Scientist: How does a nanobody grip a patch of helices and loops where positive and negative charges sit alongside hydrophobic side chains? The target is large ribosomal subunit protein uL10, from Bacteria candidate phyla.

Target sequence: MAKTRQQKEQDLQELVDRLKDAKSVVLADYRGTTVKEIDSFRRALGNEAVTSKVYKISLIKKAFEANGIDASSLDYKTPVILSVSQDDEVAPARIAKNISKDVKTISILSGVLDGQFASREQVLALADLPSKDELRAKVVGTINAPVSGFVNVLAGNLRGLINVLQAASQK

Starting nanobody: QVQLVESGGGLVQPGGSLRLSCAASRSISDLFYVGWYRQAPGKERESVASHIRGGGINYADSVKGRFTISRDNAKNTVYLQMNSLKPEDTAVYYCTTLDLSTREESWGQGTQVTVSS

A model of the two together, with the target as the first chain:
């Protein structure tokens, strides 16, 4: 059923509000995914307090622009499932990547990290990072091992690592 | 094609406990989705608890802290431990799986759980 103009404007404002303070966002293609597969994806996200909803790309572009997020790379032809966390930089990316290993019709397209656009490659790299707790456990388990600058960056500054990887991919 | 047979339902007083079992006809360790749905009279079927490969163990908000999903891979059996049962938990409980190699959902016949004083 086609939405009214008032409903479309309400949907836009809702999405603008969801993106305002989001720590992370993942955009994914879900074409060909069955209802049970999508419900499973949404439930896994919800268990980590990540909300997910399908939007048309034109609405996403407007909401990105309203929040100062670069929308120029959003050139997708179909509606997109958009997963948003207000609290966790990694959970949307981790869950989307893990489930897409089995549900091949879910494919990560891009993301947003602290209000900045992130490419598919950056989202995939973010998804592979250990949690801060996992990094701290590895350091404790290797007492007296040489500590590299890489391990210290991972343990204390996940955002800094992503920024370094993002800068390297652009050279 | 997974065949699923539930058991362990019955009548129980509020605050009581039941353990549901679901025997599967083949290995459940490699299935994408293994879990439990329920359907109360006149209501839509709803997810209760699940194990989703890549997505962990998940519970409906209404059962968190009271229900525990588990499994015994050697017996190809999925369990739902239901504690602190409430009248609102009265429903037919269904074991269900999703096999991504065939994209086929499998459902058991259901087992009745009735919570009544």
């Amino acid at each position: 059923m086609a939405k009214t103009r008032q409903q479309k404007e309400q949907d836009l404002q809702e999405l603008v509000d969801r993106l305002k303070d989001a720590k992370s966002v993942v955009l994914a293609d879900y074409r060909g995914t069955t209802v049970k597969e999508i419900d499973s994806f949404r439930r896994a996200l919800g268990n980590e307090a990540v909300t997910s909803k399908v939007y048309k790309i034109s609405l996403i572009k407007k909401a990105f622009e309203a929040n100062g997020i670069d929308a120029s790379s959003l050139d997708y032809k179909t509606p997109v499932i958009l997963s948003v966390s207000q609290d966790d930089e990694v959970a949307p990316a981790r869950i989307a990547k893990n489930i897409s290993k089995d549900v091949k019709t879910i494919s990560i397209l891009s993301g947003v990290l602290d209000g900045q656009f992130a490419s598919r490659e950056q989202v995939l790299a973010l998804a592979d990072l250990p949690s801060k707790d996992e990094l701290r456990a590895k350091v404790v388990g290797t007492i007296n091992a040489p500590v590299s600058g890489f391990v210290n960056v991972l343990a204390g500054n996940l955002r800094g690592l992503i920024n370094v990887l993002q800068a390297a991919s652009q050279k | 094609q997974v065949q699923l047979v539930e058991s362990g339902g019955g009548l129980v007083q509020p605050g009581g406990s039941l353990r549901l079992s679901c025997a599967a006809s083949r290995s459940i360790s490699d299935l994408f989705y293994v879990g439990w749905y329920r359907q109360a009279p006149g209501k839509e079927r709803e997810s209760v608890a699940s194990h989703i490969r890549g997505g962990g163990i998940n519970y409906a908000d209404s059962v968190k802290g009271r229900f525990t999903i588990s499994r015994d891979n050697a017996k190809n059996t999925v369990y739902l431990q239901m504690n602190s049962l409430k009248p609102e938990d009265t429903a037919v409980y269904y074991c269900t799986t999703l096999d991504l190699s065939t994209r086929e959902e499998s459902w058991g016949q259901g087992t009745q759980v009735t919570v009544s004083s």

Colleague: It has to cover the hydrophobic parts without burying unpaired charges. All structures here are computed, as is every verdict on whether binding rises, falls or holds. Numbering runs sequentially along each chain rather than following an antibody scheme. The starting design, our first template, has no reliable pose on the target.

Scientist: What does L100->I in CDR3 do?

Colleague: The mutant is predicted to bind much better and becomes the template. A defined pose appears, with I100 against the target's E37 and D102. Isoleucine branches closer to the backbone than leucine and may steady the loop, though there are no dependable earlier contacts to compare.

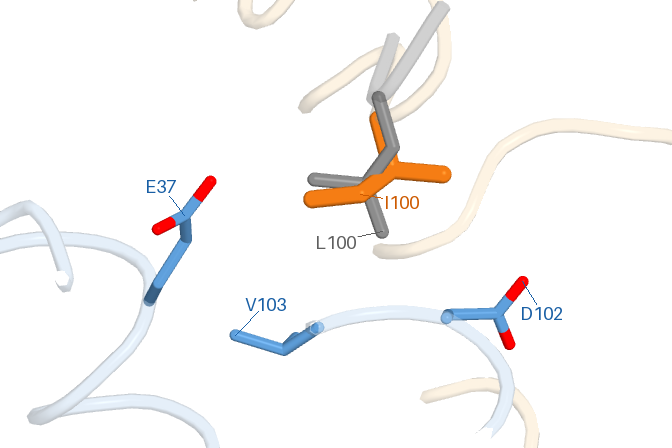
L100->I near target E37, D102 and V103, with the old side chain gray, the new one orange and target residues blue. Only one of the repeated predictions is pictured each time, with dashes for its possible hydrogen bonds; some don't hold up in repeat predictions, and the text doesn't count them.

Scientist: And F32->D in CDR1?

Colleague: Predicted affinity is far lower. The phenylalanine rests on the target's S40, I99, D102 and V103, whereas the mutant has no trustworthy pose. Aspartate probably fails to cover that largely hydrophobic patch, and it brings negative charge toward D102.

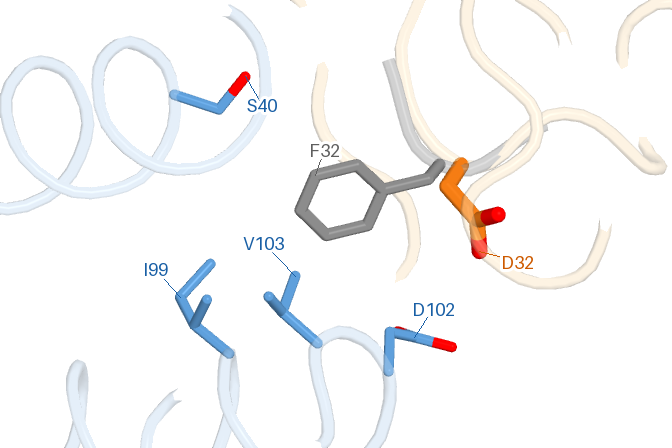
F32->D laid onto the template's pose, with target S40, I99, D102 and V103.

Scientist: What about N58->K in CDR2?

Colleague: That is expected to be a much weaker binder. N58 lies against the target's R43 and N47, and with lysine the pose becomes uncertain. A longer, positive side chain may sit poorly near that arginine.

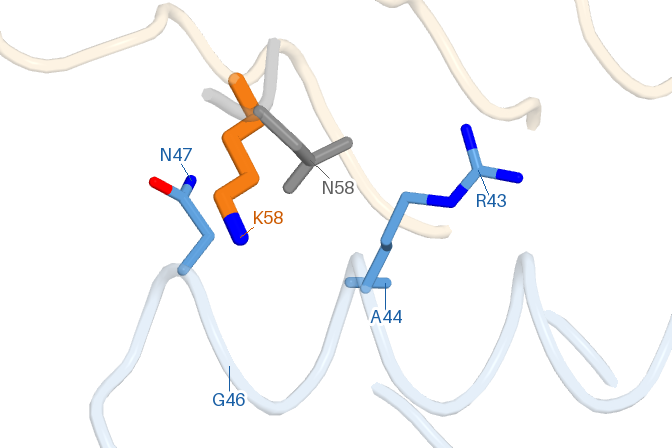
N58->K with target R43, A44, G46 and N47.

Scientist: How does L98->D in CDR3 fare?

Colleague: It is predicted to destabilize the complex greatly. Leucine leans on the target's K36, and aspartate leaves no convincing pose. Although an acid could pair with lysine, this position seems to need bulk against the lysine's hydrocarbon stem, and the target's acidic E37 is nearby.

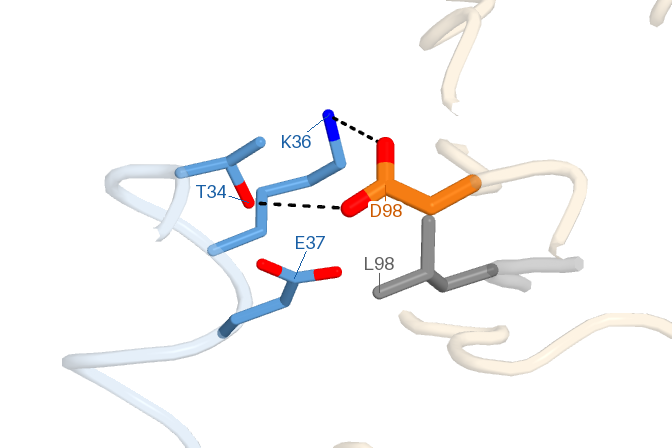
L98->D with target T34, K36 and E37.

Scientist: What happens with Y33->E in CDR1?

Colleague: Predicted affinity is much higher, so this mutant is the new template, keeping I100. Tyrosine only packs against the target's K36, while glutamate forms salt bridges with K36 and R43 and a hydrogen bond to S40. The binder's Y37 and S50 gain hydrogen bonds to K36 and R43 respectively, although its T96 loses one to K36 and its F32 leaves S40. An acid between these basic residues plausibly organizes the polar network.

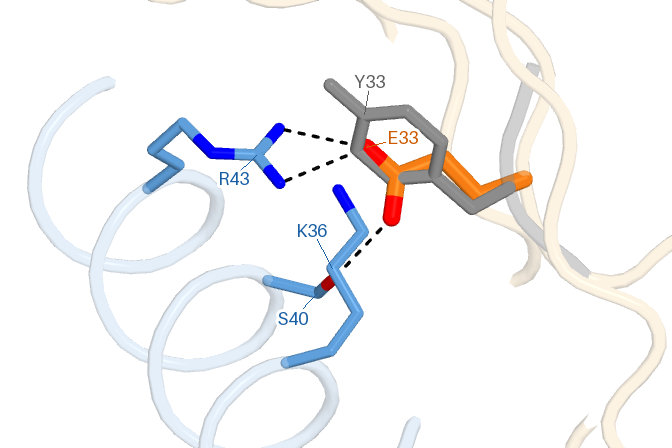
Y33->E with target K36, S40 and R43.

Scientist: And R103->P in CDR3?

Colleague: The mutant is predicted to bind far worse. Arginine forms a salt bridge with the target's E37, packs against T34 and hydrogen-bonds to the backbone of G32. With proline, no dependable pose remains. Proline cannot supply those polar bonds and may also distort the loop.

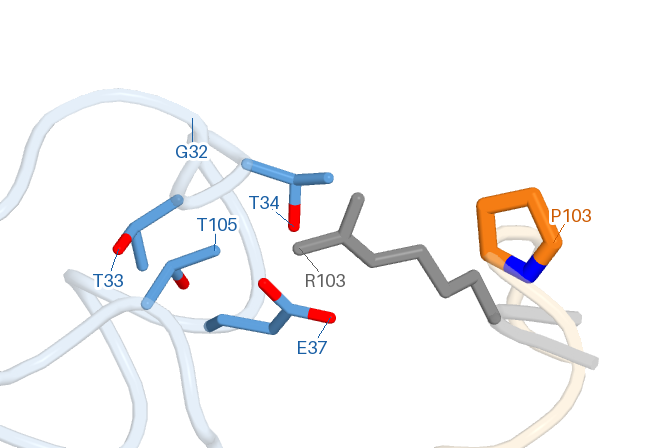
R103->P laid onto the template's pose, with target G32, T33, T34, E37 and T105.

Scientist: What does E105->D do in that loop?

Colleague: Predicted affinity is essentially unchanged, and the template stays. Either acid touches the target's K36 and forms a salt bridge with it. The binder's E33, Y37 and L98 lose their links to that lysine, so its partners can apparently change at little net cost.

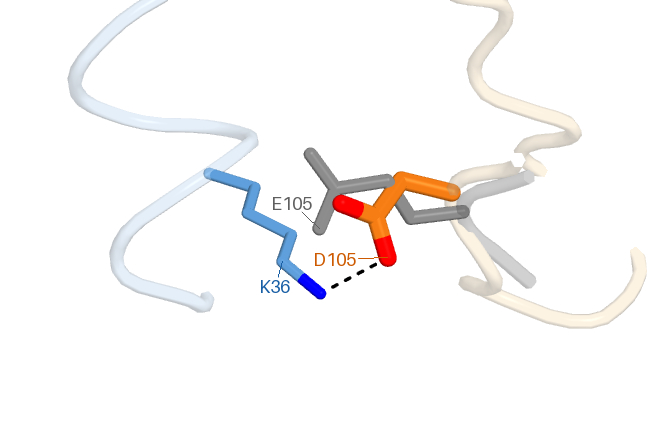
E105->D with target K36.

Scientist: What about N58->K now that the template carries E33?

Colleague: It is predicted to bind much worse here too. Both asparagine and lysine touch the target's N47, and the binder's I52 even gains contact with target A44. The contacts don't explain the drop, though repulsion from the target's R43 remains possible.

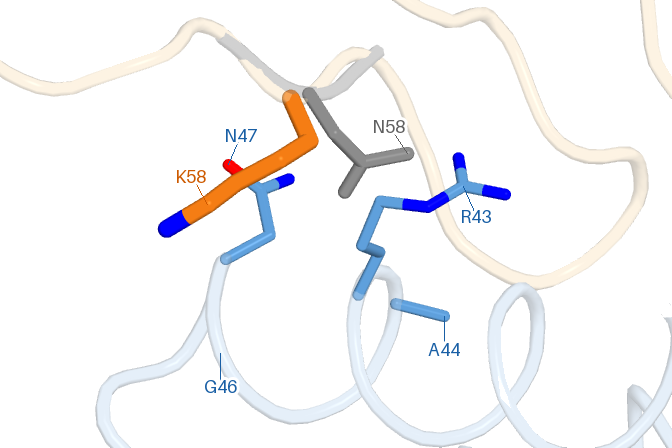
N58->K in the E33 template, with target R43, A44, G46 and N47.

Scientist: How about F32->Y?

Colleague: It is expected to be an equally good binder, so we retain phenylalanine. Tyrosine keeps the packing on the target's D102 and V103 but loses I99. Set beside the aspartate result, this suggests that an aromatic ring suits the patch, with or without a hydroxyl.

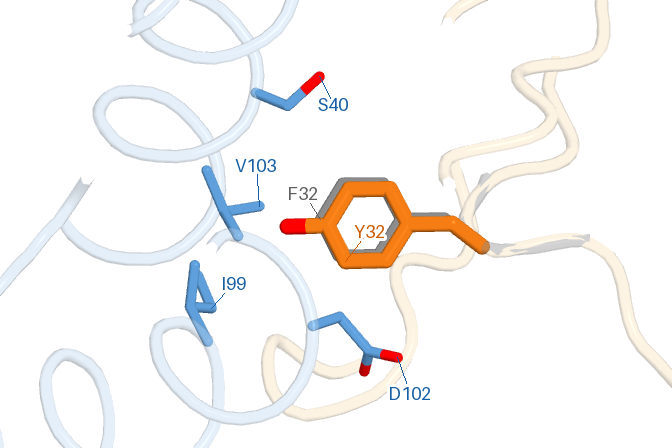
F32->Y with target S40, I99, D102 and V103.

Scientist: And R53->T in CDR2?

Colleague: Predicted affinity is far lower. Arginine makes a salt bridge with the target's D102, and the threonine mutant cannot be placed with confidence. A short, neutral side chain presumably leaves that acid without its partner.

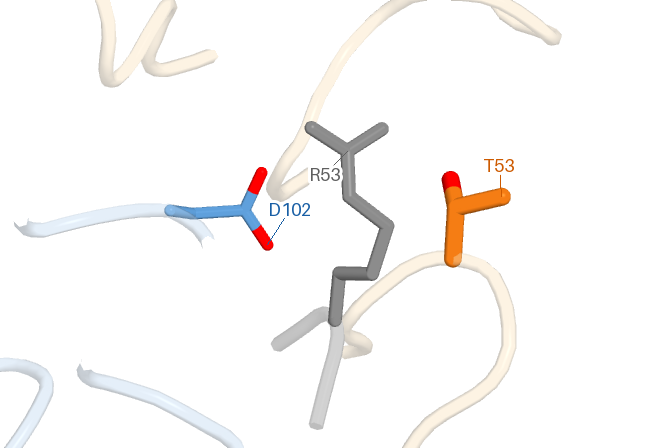
R53->T laid onto the template's pose, with target D102.

Scientist: What comes of I57->P, also in CDR2?

Colleague: This mutation is predicted to destabilize the complex severely. The backbone hydrogen bond to the target's N47 survives, but the binder's E33 loses its salt bridge to target K36, and its Y37 loses a hydrogen bond to target D39. Proline may strain the backbone and shift the binding face, although those losses alone hardly explain so large a drop.

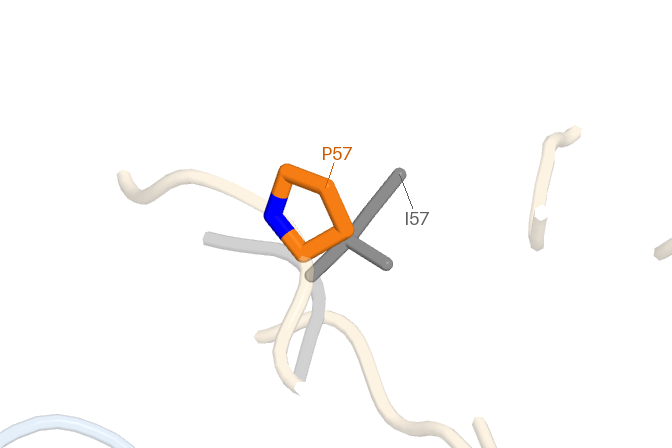
I57->P, with no target residue close enough to be drawn.

Scientist: What about E33->N?

Colleague: That makes for a much weaker expected binder. Asparagine keeps the hydrogen bond to the target's S40 but gives up the salt bridges to K36 and R43. The binder's Y37 also loses its bonds to target K36 and D39, and its S50 the bond to R43. With tyrosine also faring poorly here, the likely requirement is negative charge with enough reach.

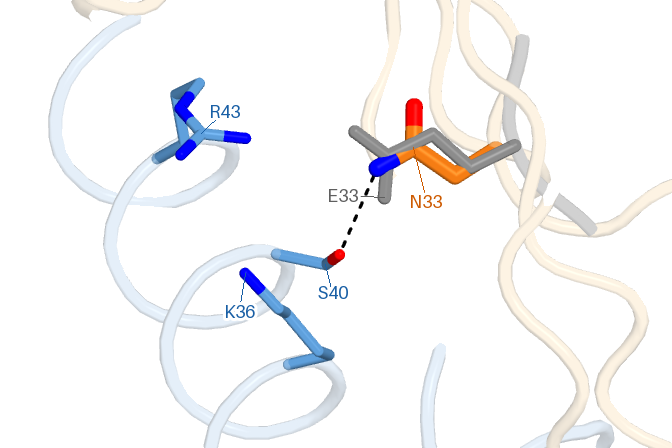
E33->N with target K36, S40 and R43.

Scientist: How does G55->N in CDR2 turn out?

Colleague: It is predicted to bind worse. Glycine only grazes the target's A44 and I99. Asparagine packs against them, and the backbone of binder G54 gains a hydrogen bond to target N98. However, the binder's E33, Y37 and S50 lose their links to target K36, D39 and R43 respectively. Extra bulk may nudge the binder away from its polar network.

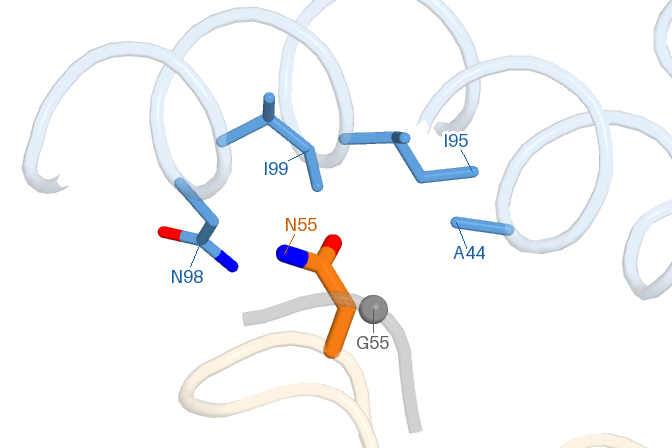
G55->N with target A44, I95, N98 and I99.

Scientist: And L98->M?

Colleague: Predicted affinity is about level, and leucine stays. Methionine lies against the target's K36 as leucine does, presumably offering a similar hydrophobic surface. The binder's Y37 loses its hydrogen bond to target D39 without evident cost.

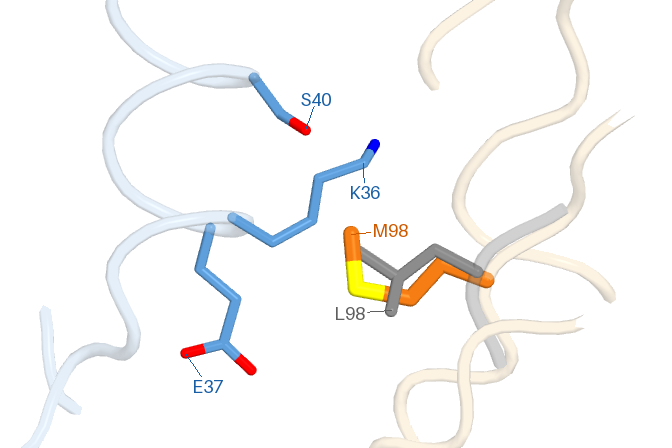
L98->M with target K36, E37 and S40.

Scientist: What about L98->H?

Colleague: It is predicted to bind about as well, which leaves the template as it is. Histidine also packs against the target's K36. The binder's F32 regains contact with target S40, while its E33 loses the salt bridge to K36. Leucine, methionine and histidine all serve where aspartate, on the earlier template, does not, which points to bulk without negative charge.

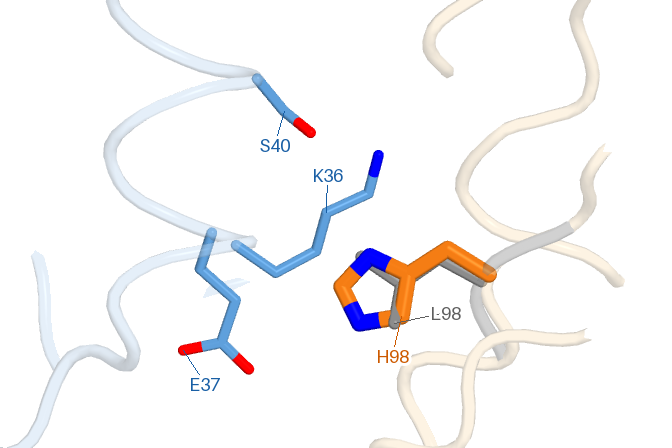
L98->H with target K36, E37 and S40.

Scientist: What does Y59->F in CDR2 do?

Colleague: The mutation is predicted to leave the complex about as stable, and it is not carried forward. Either ring only brushes the target's N47, so the hydroxyl appears to contribute little.

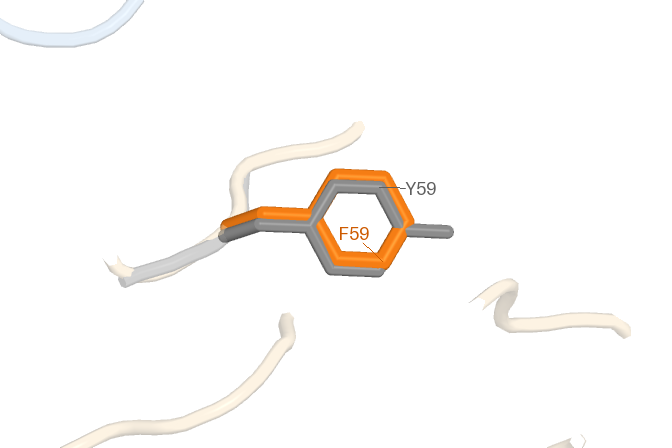
Y59->F, with no target residue close enough to be drawn.

Scientist: And G54->A in the same loop?

Colleague: Predicted affinity is lower. Glycine skims the target's N98 and I99, whereas alanine presses on N98, and the binder's Y37 loses its hydrogen bond to target D39. That loss is tolerated elsewhere, so crowding or a backbone shape that needs glycine seems a likelier cause.

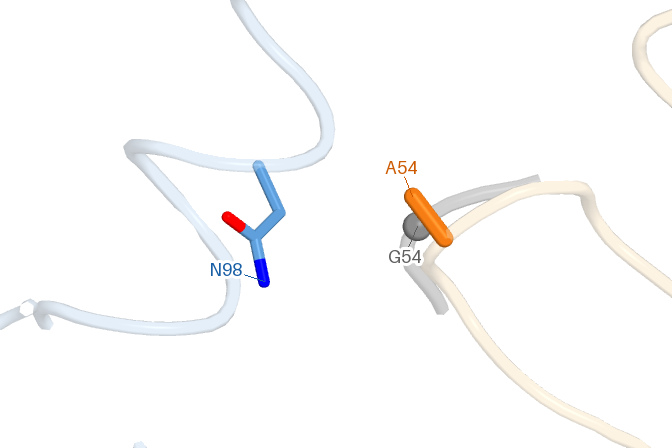
G54->A with target N98.

Scientist: Which design comes out best overall?

Colleague: The one carrying L100->I + Y33->E. It is predicted to bind far better than the starting nanobody, and its modelled interface is confident.

Final nanobody: QVQLVESGGGLVQPGGSLRLSCAASRSISDLFEVGWYRQAPGKERESVASHIRGGGINYADSVKGRFTISRDNAKNTVYLQMNSLKPEDTAVYYCTTLDISTREESWGQGTQVTVSS

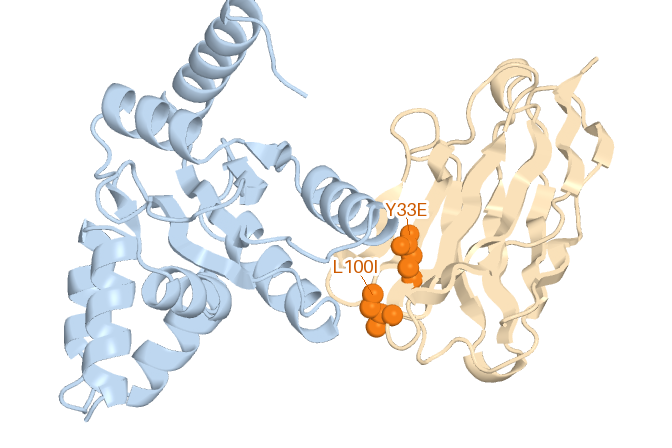
The whole final complex, with the target pale blue, the binder pale orange and the side chains changed by L100->I + Y33->E as orange spheres.

Scientist: So what does this target want from a binder?

Colleague: The predictions favor matched charges beside well-fitted packing. Binder position 33 wants glutamate between the target's K36 and R43, supported by hydrogen bonds from the binder's Y37 and S50. Arginines at binder positions 53 and 103 meet the target's D102 and E37, and either acid at binder position 105 pairs with K36.

For packing, they favor an aromatic ring at binder position 32 and isoleucine at 100, both against the target's D102 and V103, with a bulky, uncharged side chain at binder position 98 along target K36. In CDR2, they favor keeping glycine at 54 and 55 and asparagine at 58, while 59 accepts tyrosine or phenylalanine.

On the binder, they argue against aspartate at 32 or 98, lysine at 58, proline at 57 or 103, and removing the charge at 33 or 53. Added contact alone is a poor guide, since larger residues at 54 and 55 touch the target more closely yet lower predicted affinity.